# Reshaping a helical minibinder against an SMI1/KNR4 family protein

The target, a bacterial SMI1/KNR4 family protein: MKREILDRIEALGGNISLVEGKSLTEHLCNITFETVLYRKNVDTPWADADDEEPIEGLGDFIDKNIELYKESKEVFFNKLYEKYFILTEEPYGQYFWRGEMFTPFREGSSDFEEWNDMFTNDIYSFKKILGVTDNKVTDFVHLFYGYGYPDCIYVASQDVNTENPTVFATDHEEWFIEIDDEGDLEKYLQGFWTKEELRDYIEHRMDLWL

The starting minibinder, 72 residues long: MSLKKAILNFKADLHIRLSMYGNKLARLLEKTGDEEEVLKAAEKMLGFLEKRIERHMKAIKKAAEEERRKKQ

Here is the predicted structure of the unmutated complex.
């Protein structure tokens, strides 16, 4: 995997110290997080991105701690990080890193028994996956679970672009019947807030209003 | 693995599987109209779920033991 991707994962709070080997599986399955992740707000027809805050409830946090912000930015941001950049399923919309194999085509696996029949009935959705694996049957790495409406985020372990694979998203009702191509992994990971990016965003907004 | 992470992993995995099984059973009923076939599928899915619960309970017990040893 590209060094830039590993650096981005680390900036997001990922532990990359155990990353070894050359396969996507060996890289991604050895990464761990001790924090949830947050998507940067984007407008979608069904998402409440129009709350205009990066994390649900962040506005209330800022209002309650505005004097602390003026007194010491370092104490303010440490308090913010201790509230939001931990392992939790609050607030709504958090992403939880998985880093686990998903093996719907491996005979004898539980994933095969549970999931294989979903792939035999929708050849067009599976064509997107075959397009990145040079028509090879593949296992996946389950990257993220989205809390709330549980969307799941995958990469194909046999993606021919082992340096920067394609990210696929499943719908919480359609699963692999309808999948979305989310672009390459490097671009996809830019869509999460680092602590540093969130701090810069907040400082910029606060400096305009104070 | 921390105990908190093992519990959150169990919760996440269970949520995904229950959502998937519910959707598959509903589609099976709509497609076939065969209540006995749906019940048979549900019993098979219970077997899968039991195996997953066992794996997660083992991970949780291991994480709890590791945290208890660190306090000693």
């Amino acid at each position: 995997m590209k060094r830039e991707i590993l650096d981005r994962i680390e900036a997001l709070g990922g532990n990359i110290s155990l990353v070894e080997g050359k396969s996507l599986t060996e890289h991604l399955c050895n990464i761990t997080f001790e924090t949830v992740l947050y998507r940067k707000n984007v407008d979608t027809p069904w998402a409440d991105a129009d709350d205009e805050e990066p994390i649900e409830g962040l506005g209330d946090f800022i209002d309650k701690n505005i004097e602390l912000y003026k007194e010491s930015k370092e104490v303010f941001f440490n308090k913010l990080y201790e509230k939001y950049f931990i392992l939790t399923e609050e607030p709504y919309g958090q992403y939880f890193w998985r880093g686990e194999m998903f093996t719907p085509f491996r005979e004898g696996s539980s994933d095969f028994e549970e999931w294989n029949d979903m792939f035999t009935n929708d050849i067009y959705s599976f064509k997107k996956i075959l397009g990145v694996t040079d028509n090879k049957v593949t296992d996946f790495v389950h990257l993220f679970y989205g809390y709330g409406y549980p969307d799941c985020i995958y990469v194909a372990s046999q993606d021919v672009n082992t340096e920067n694979p394609t990210v696929f998203a499943t719908d919480h009702e359609e699963w692999f019947i309808e999948i979305d191509d989310e672009g390459d992994l490097e671009k996809y990971l830019q869509g999460f807030w680092t602590k540093e990016e969130l701090r810069d965003y907040i400082e910029h907004r606060m400096d305009l209003w104070l | 693995m921390s105990l908190k992470k093992a519990i959150l992993n169990f919760k996440a995995d269970l949520h995904i599987r229950l959502s998937m099984y519910g959707n598959k059973l509903a589609r099976l009923l709509e497609k076939t109209g065969d209540e006995e076939e749906v019940l048979k599928a549900a019993e098979k899915m219970l077997g899968f779920l039991e195996k997953r619960i066992e794996r997660h309970m083992k991970a949780i017990k291991k994480a709890a033991e590791e945290e208890r040893r660190k306090k000693q």

The site combined a largely aromatic surface, including target Phe96, Trp115, Tyr145, Pro150 and Trp175, with an acidic border of Glu89, Asp111, Glu114, Asp117 and Glu174. The binder laid its first helix along this surface, while its second helix met the edge near target Glu114.

All structures and binding effects described here came from prediction, not from experiments. Each step was built on and compared with the baseline, the best design up to that point.

## 1. M57L

Binder Met57, on the second helix, had no persistent contact with the target. With leucine there, the design was about as likely to bind, by the model. Leucine made no lasting contact either, which probably explains the indifference, and methionine stayed.

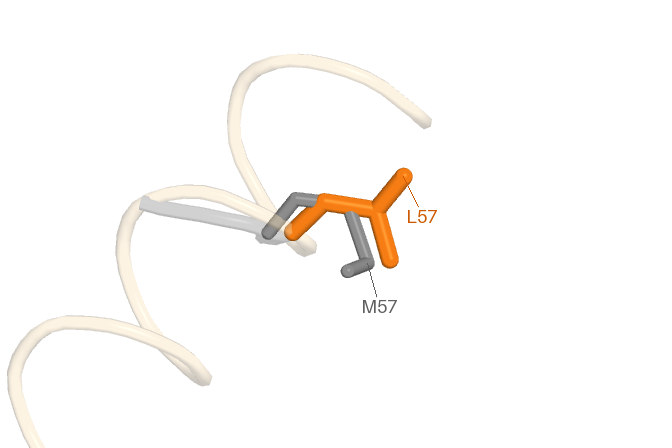
M57L, with the old side chain gray and the new one orange; target residues, blue in close-ups, are too distant to appear. Throughout, dashed lines are the polar contacts of just the one model drawn; a bond that most other predictions lack is treated as absent in the text.

## 2. R52E

Binder Arg52, also on the second helix, formed salt bridges with target Asp111 and Glu114. Reversing its charge was expected to enhance affinity, and R52E entered the baseline.

Glu52 had no steady partner. Elsewhere, binder Tyr21 settled against target Trp115 and binder Lys24 against target Met118, while binder Arg17 lost its bridge to target Asp111 and binder Asp13 neared the like-charged target Glu100. The added packing may have outweighed the electrostatic costs, but the contacts offered no clear explanation.

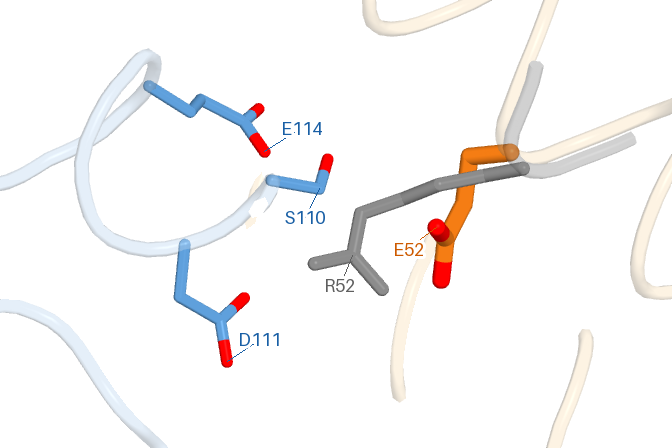
R52E beside target Ser110, Asp111 and Glu114.

## 3. R17M, N23A, R27E and F48W

On the binder's first helix, Arg17 paired with target Glu114 and lay against Trp115, Asn23 hydrogen-bonded to the target's Glu173 backbone, and Arg27 met target Glu174 and Ile177. On the second, Phe48 rested on target Glu113 and Glu114.

Replacing all four made binding far less likely, by the model. No reliable pose emerged, so no single replacement could be blamed, although removing two positive charges beside an acidic surface plausibly contributed.

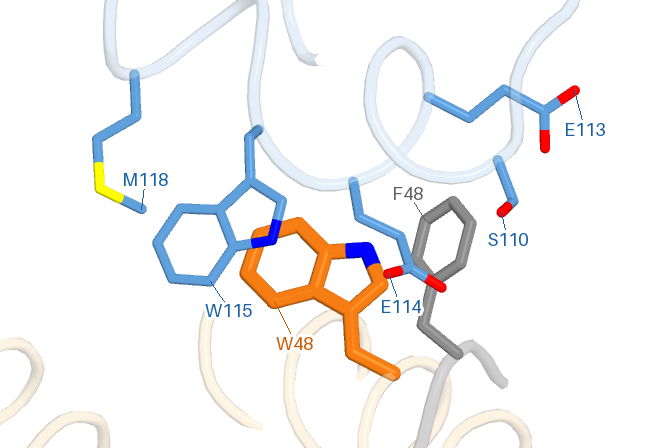
F48W with target Glu113, Glu114, Trp115 and Met118.

## 4. K5E, H15L, R17I and K24R

Binder Lys5 touched target Leu87 and the Trp97 backbone, and binder His15 engaged target Tyr145 and Pro150. Further along the helix, Arg17 and Lys24 bridged to target Glu114 and Asp117, respectively.

This set was expected to reduce affinity greatly. The binder adopted a different pose, with its Glu5 at target Lys187, its Leu15 at target Glu53 and its Arg24 at target Ile66 and Trp209. Losing several anchors together probably undid the original arrangement.

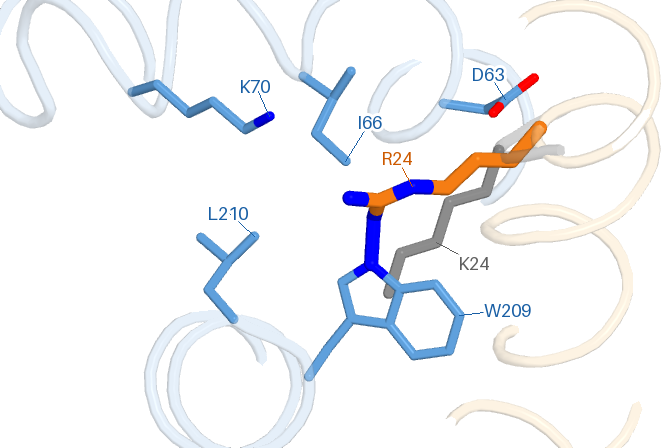
K24R near target Ile66, Lys70 and Trp209, with the old binder laid onto the new pose.

## 5. K4Q

Binder Lys4, early in the first helix, leaned on target Leu87 and hydrogen-bonded to its backbone. Glutamine left the expected affinity essentially unchanged and was not adopted. It kept both interactions, suggesting that neither needed a charge.

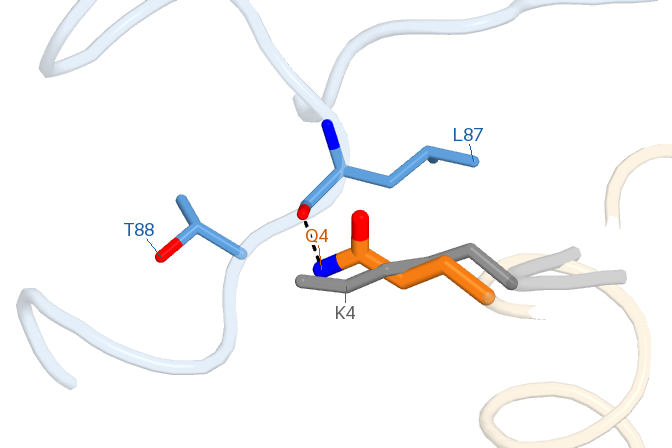
K4Q next to target Leu87 and Thr88.

## 6. K11E

Binder Lys11 lay along target Glu89 and formed a salt bridge with it. The model rated the glutamate variant less likely to bind. Glu11 touched target Tyr147 instead, and binder Lys5 came off target Leu87. Turning an attraction to Glu89 into a repulsion was the likely cost.

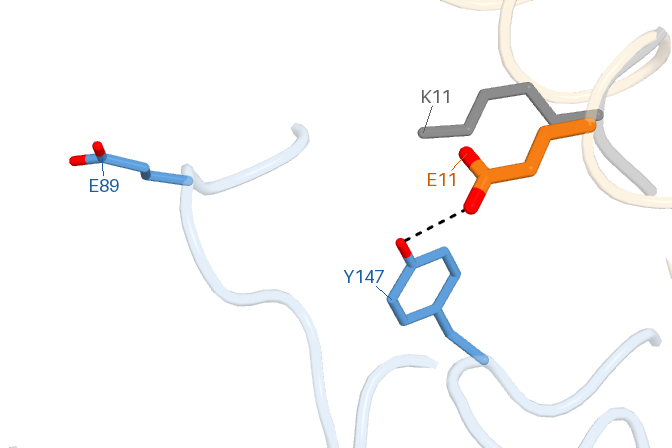
K11E with target Glu89 and Tyr147.

## 7. S2V, K11Y, D13S and F48L

Ser2, in the binder's opening loop, hydrogen-bonded to target Glu34. Binder Lys11 and Asp13 paired with target Glu89 and Arg98, respectively, and binder Phe48 covered target Glu113 and Glu114.

A large reduction in affinity was expected. Tyr11 found target Tyr145 and Tyr147, and Leu48 kept the old packing, but Val2 had no stable partner and Ser13 only grazed target Arg98. The new packing apparently could not repay the lost polar interactions.

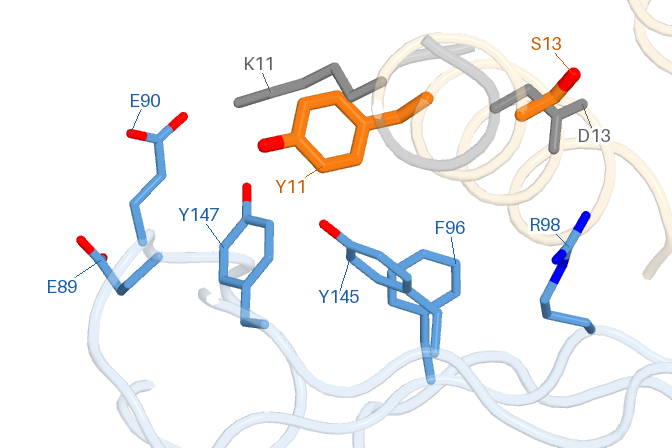
K11Y and D13S among target Glu89, Arg98, Tyr145 and Tyr147.

## 8. R17N

Binder Arg17 combined a salt bridge to target Glu114 with packing against Trp115. Asparagine alone left the design much less likely to bind, by the model. It scarcely reached either partner, and binder His15 lost contact with target Pro150. Arginine's length and charge both seemed to matter, which may partly explain steps 3 and 4.

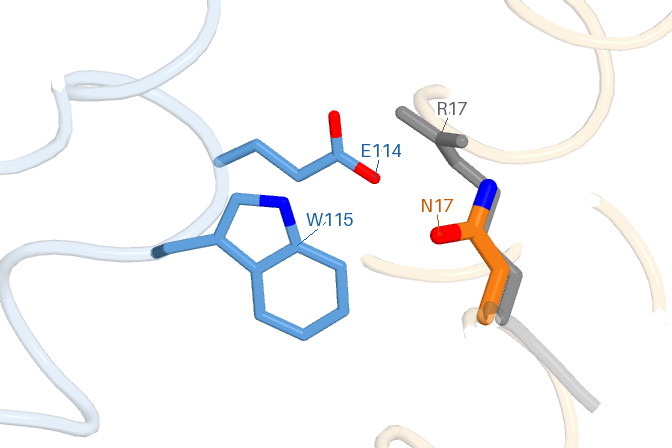
R17N facing target Glu114 and Trp115.

## 9. N9Y

Binder Asn9, on the first helix, only brushed target Arg98 and Glu100. Tyrosine there was expected to reduce affinity.

Tyr9 hydrogen-bonded to the target's Trp97 backbone, while binder Lys5 left that backbone and Leu87 for the backbone of target Phe33. Binder Lys11 lost its bridge to target Glu89. Despite some new contacts further along the helix, accommodating the ring seemed to disturb more than it added.

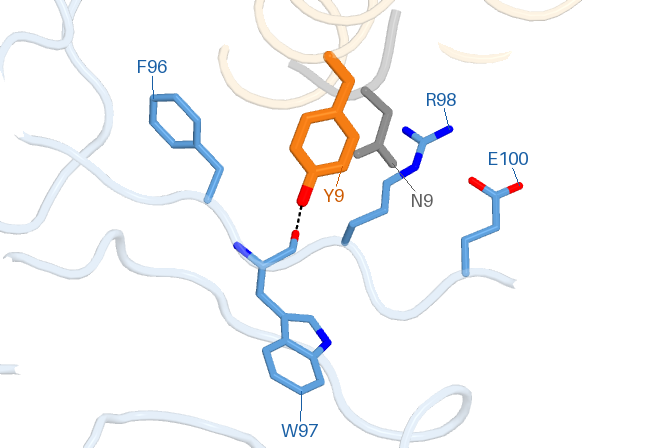
N9Y alongside target Phe96, Trp97, Arg98 and Glu100.

## 10. I16F

Binder Ile16 sat against target Cys152 in the middle of the interface. By the model, phenylalanine made binding far less likely. The ring reached target Trp175 as well as Cys152, but binder Ser19 lost its hydrogen bond to target His172, and binder Arg27 its bridge to target Glu174. The extra bulk may have kept the helix from seating closely.

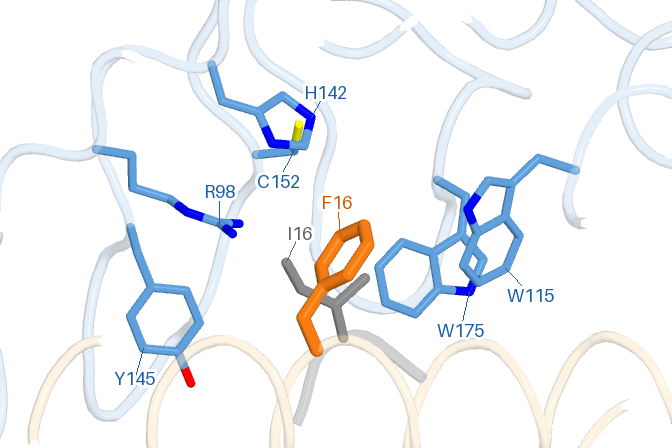
I16F amid target Trp115, His142, Tyr145, Cys152 and Trp175.

## 11. K11R

This replacement returned to binder Lys11, the salt-bridge partner of target Glu89. No appreciable change in affinity was expected, so lysine remained. Arginine still lay against target Glu89 but exchanged the bridge for a hydrogen bond to Tyr147. Together with step 6, this suggested that a long, positive side chain suited the position, whatever its exact pairing.

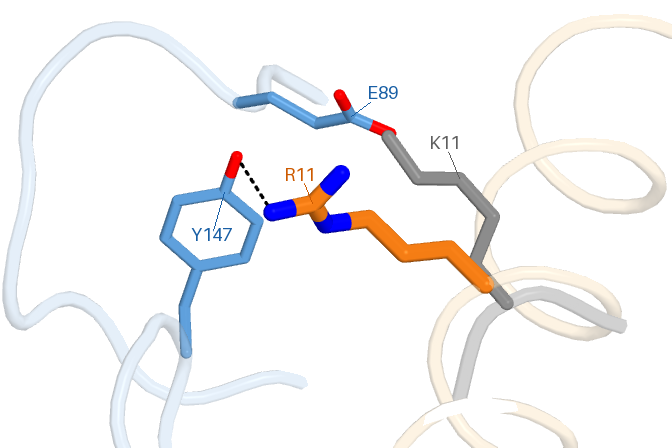
K11R beside target Glu89 and Tyr147.

## 12. R27L

Binder Arg27 bridged to target Glu174 and rested on Ile177. The leucine variant was about as likely to bind, by the model, and was not carried forward. Leu27 nestled against target Ile123 and Tyr124, so hydrophobic contact may have compensated for the lost ion pair.

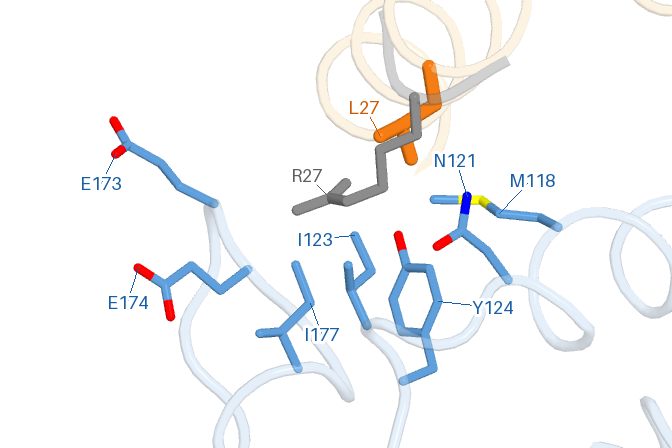
R27L with target Ile123, Tyr124, Glu174 and Ile177.

## 13. S2E, K5L, D13E and R17V

Binder Ser2 hydrogen-bonded to target Glu34, and binder Lys5 contacted target Leu87 and Trp97. The binder's Asp13 and Arg17 held target Arg98 and Glu114, respectively.

Together, these replacements were expected to reduce affinity sharply, and the model could not place the binder with confidence. Losing Arg17 was a plausible cause, given step 8, but its share could not be separated from the rest.

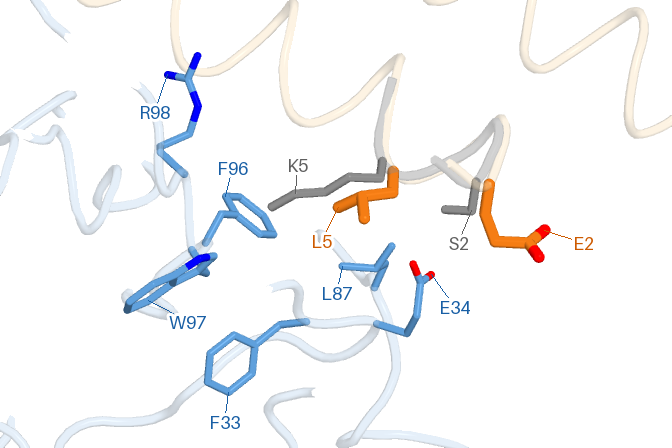
K5L and S2E near target Phe33, Glu34, Leu87 and Trp97, with the variant laid onto the earlier design's pose.

## 14. K5R, I16L, Y21F and R27K

Along the binder's first helix, Lys5 met target Leu87 and Trp97, Ile16 touched target Cys152, Tyr21 hydrogen-bonded to target Glu114 while lying on Trp115, and Arg27 paired with target Glu174.

Conservative as the replacements were, the model found this design much less likely to bind. Leu16 kept its contact, but Arg5 shifted to target Thr32, Phe21 had no lasting partner and Lys27 only skimmed the surface. Binder Lys11 and Ser19 also lost polar contacts. Several small losses may have added up.

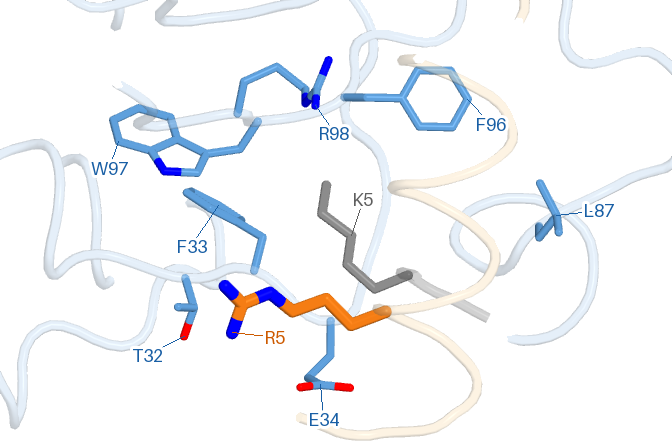
K5R with target Thr32, Phe33, Leu87 and Trp97.

## 15. S19Y

Binder Ser19, on the first helix, hydrogen-bonded to the backbone of target His172. Tyrosine was expected to enhance affinity, and S19Y joined R52E in the baseline. In place of the hydrogen bond, the ring lay against target Tyr149, Pro150 and His172. It probably covered a patch of rings that serine was too small to use.

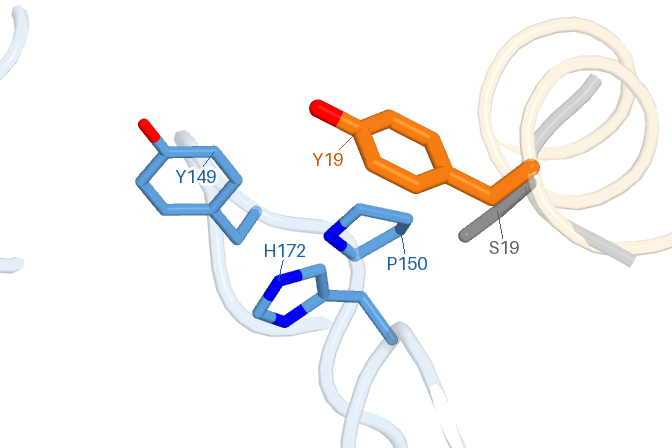
S19Y against target Tyr149, Pro150 and His172.

## 16. L8I, H15W, M20L and K24Q

Binder Leu8 touched target Leu87, Glu89 and Phe96, while binder His15 hydrogen-bonded to target Tyr145 and Gly148 and lay on Pro150. Binder Met20 contacted target Trp115, Met118, His172 and Trp175, and binder Lys24 met target Asp117 and Met118.

The combination was more likely to bind, by the model, and all four replacements were kept. Ile8 retained its predecessor's partners, Trp15 stayed on target Pro150, Leu20 on both target tryptophans, and Gln24 on target Met118. Binder Lys44 took over the bridge to target Asp117, and binder Ile16 gained target Pro150. A closer nonpolar fit may have helped, though no replacement could be credited alone.

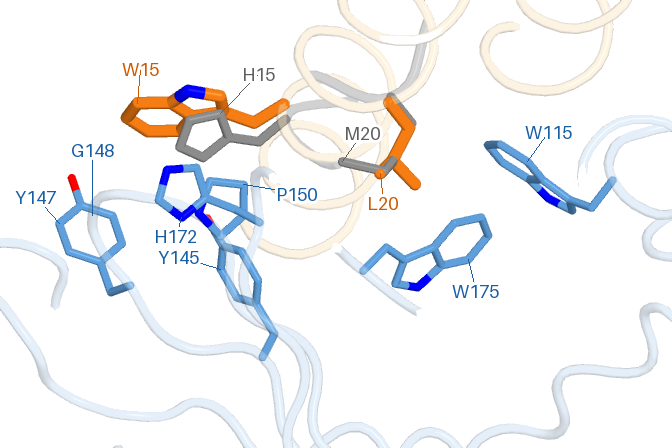
M20L and H15W among target Trp115, Tyr145, Pro150 and Trp175.

## The final design and what the target wants

The best design came from step 16: MSLKKAIINFKADLWIRLYLYGNQLARLLEKTGDEEEVLKAAEKMLGFLEKEIERHMKAIKKAAEEERRKKQ

It carried L8I, H15W, S19Y, M20L, K24Q and R52E. By the model, it was far more likely to bind than the starting design, and its interface was predicted with confidence.

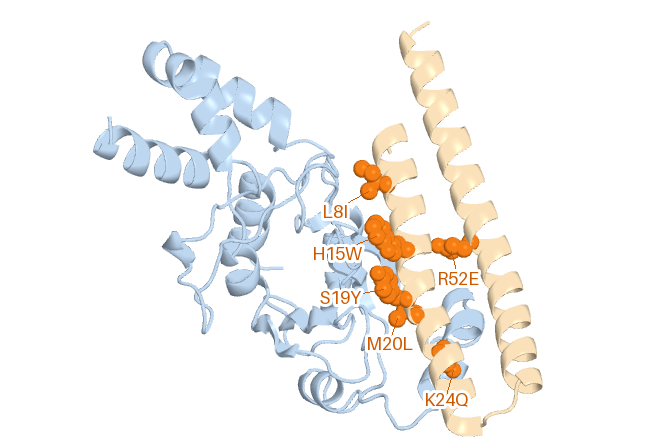
The final complex, with the target pale blue, the binder pale orange and side chains that differ from the start as orange spheres.

The predictions favored a first helix with a nonpolar center and complementary charges alongside. On the binder, that meant aliphatic residues at 8 and 20, isoleucine at 16 over target Cys152, and tyrosine at 19 against target Tyr149, Pro150 and His172. Tryptophan at binder position 15 was supported only as part of a group.

Among polar positions, the clearest preference was for binder Arg17, spanning target Glu114 and Trp115, followed by lysine or arginine at binder position 11, near target Glu89. Binder Lys5, Asp13 and Tyr21 also held contacts but were never tested alone. The model preferred glutamate to arginine at binder position 52 and tolerated the single replacements at 4, 27 and 57.

The predictions argued against shortening and neutralizing binder Arg17, placing an acid at 11, introducing bulky rings at 9 or 16, or disturbing the binder's ion pairs with target Glu89, Arg98 and Glu114 in combination.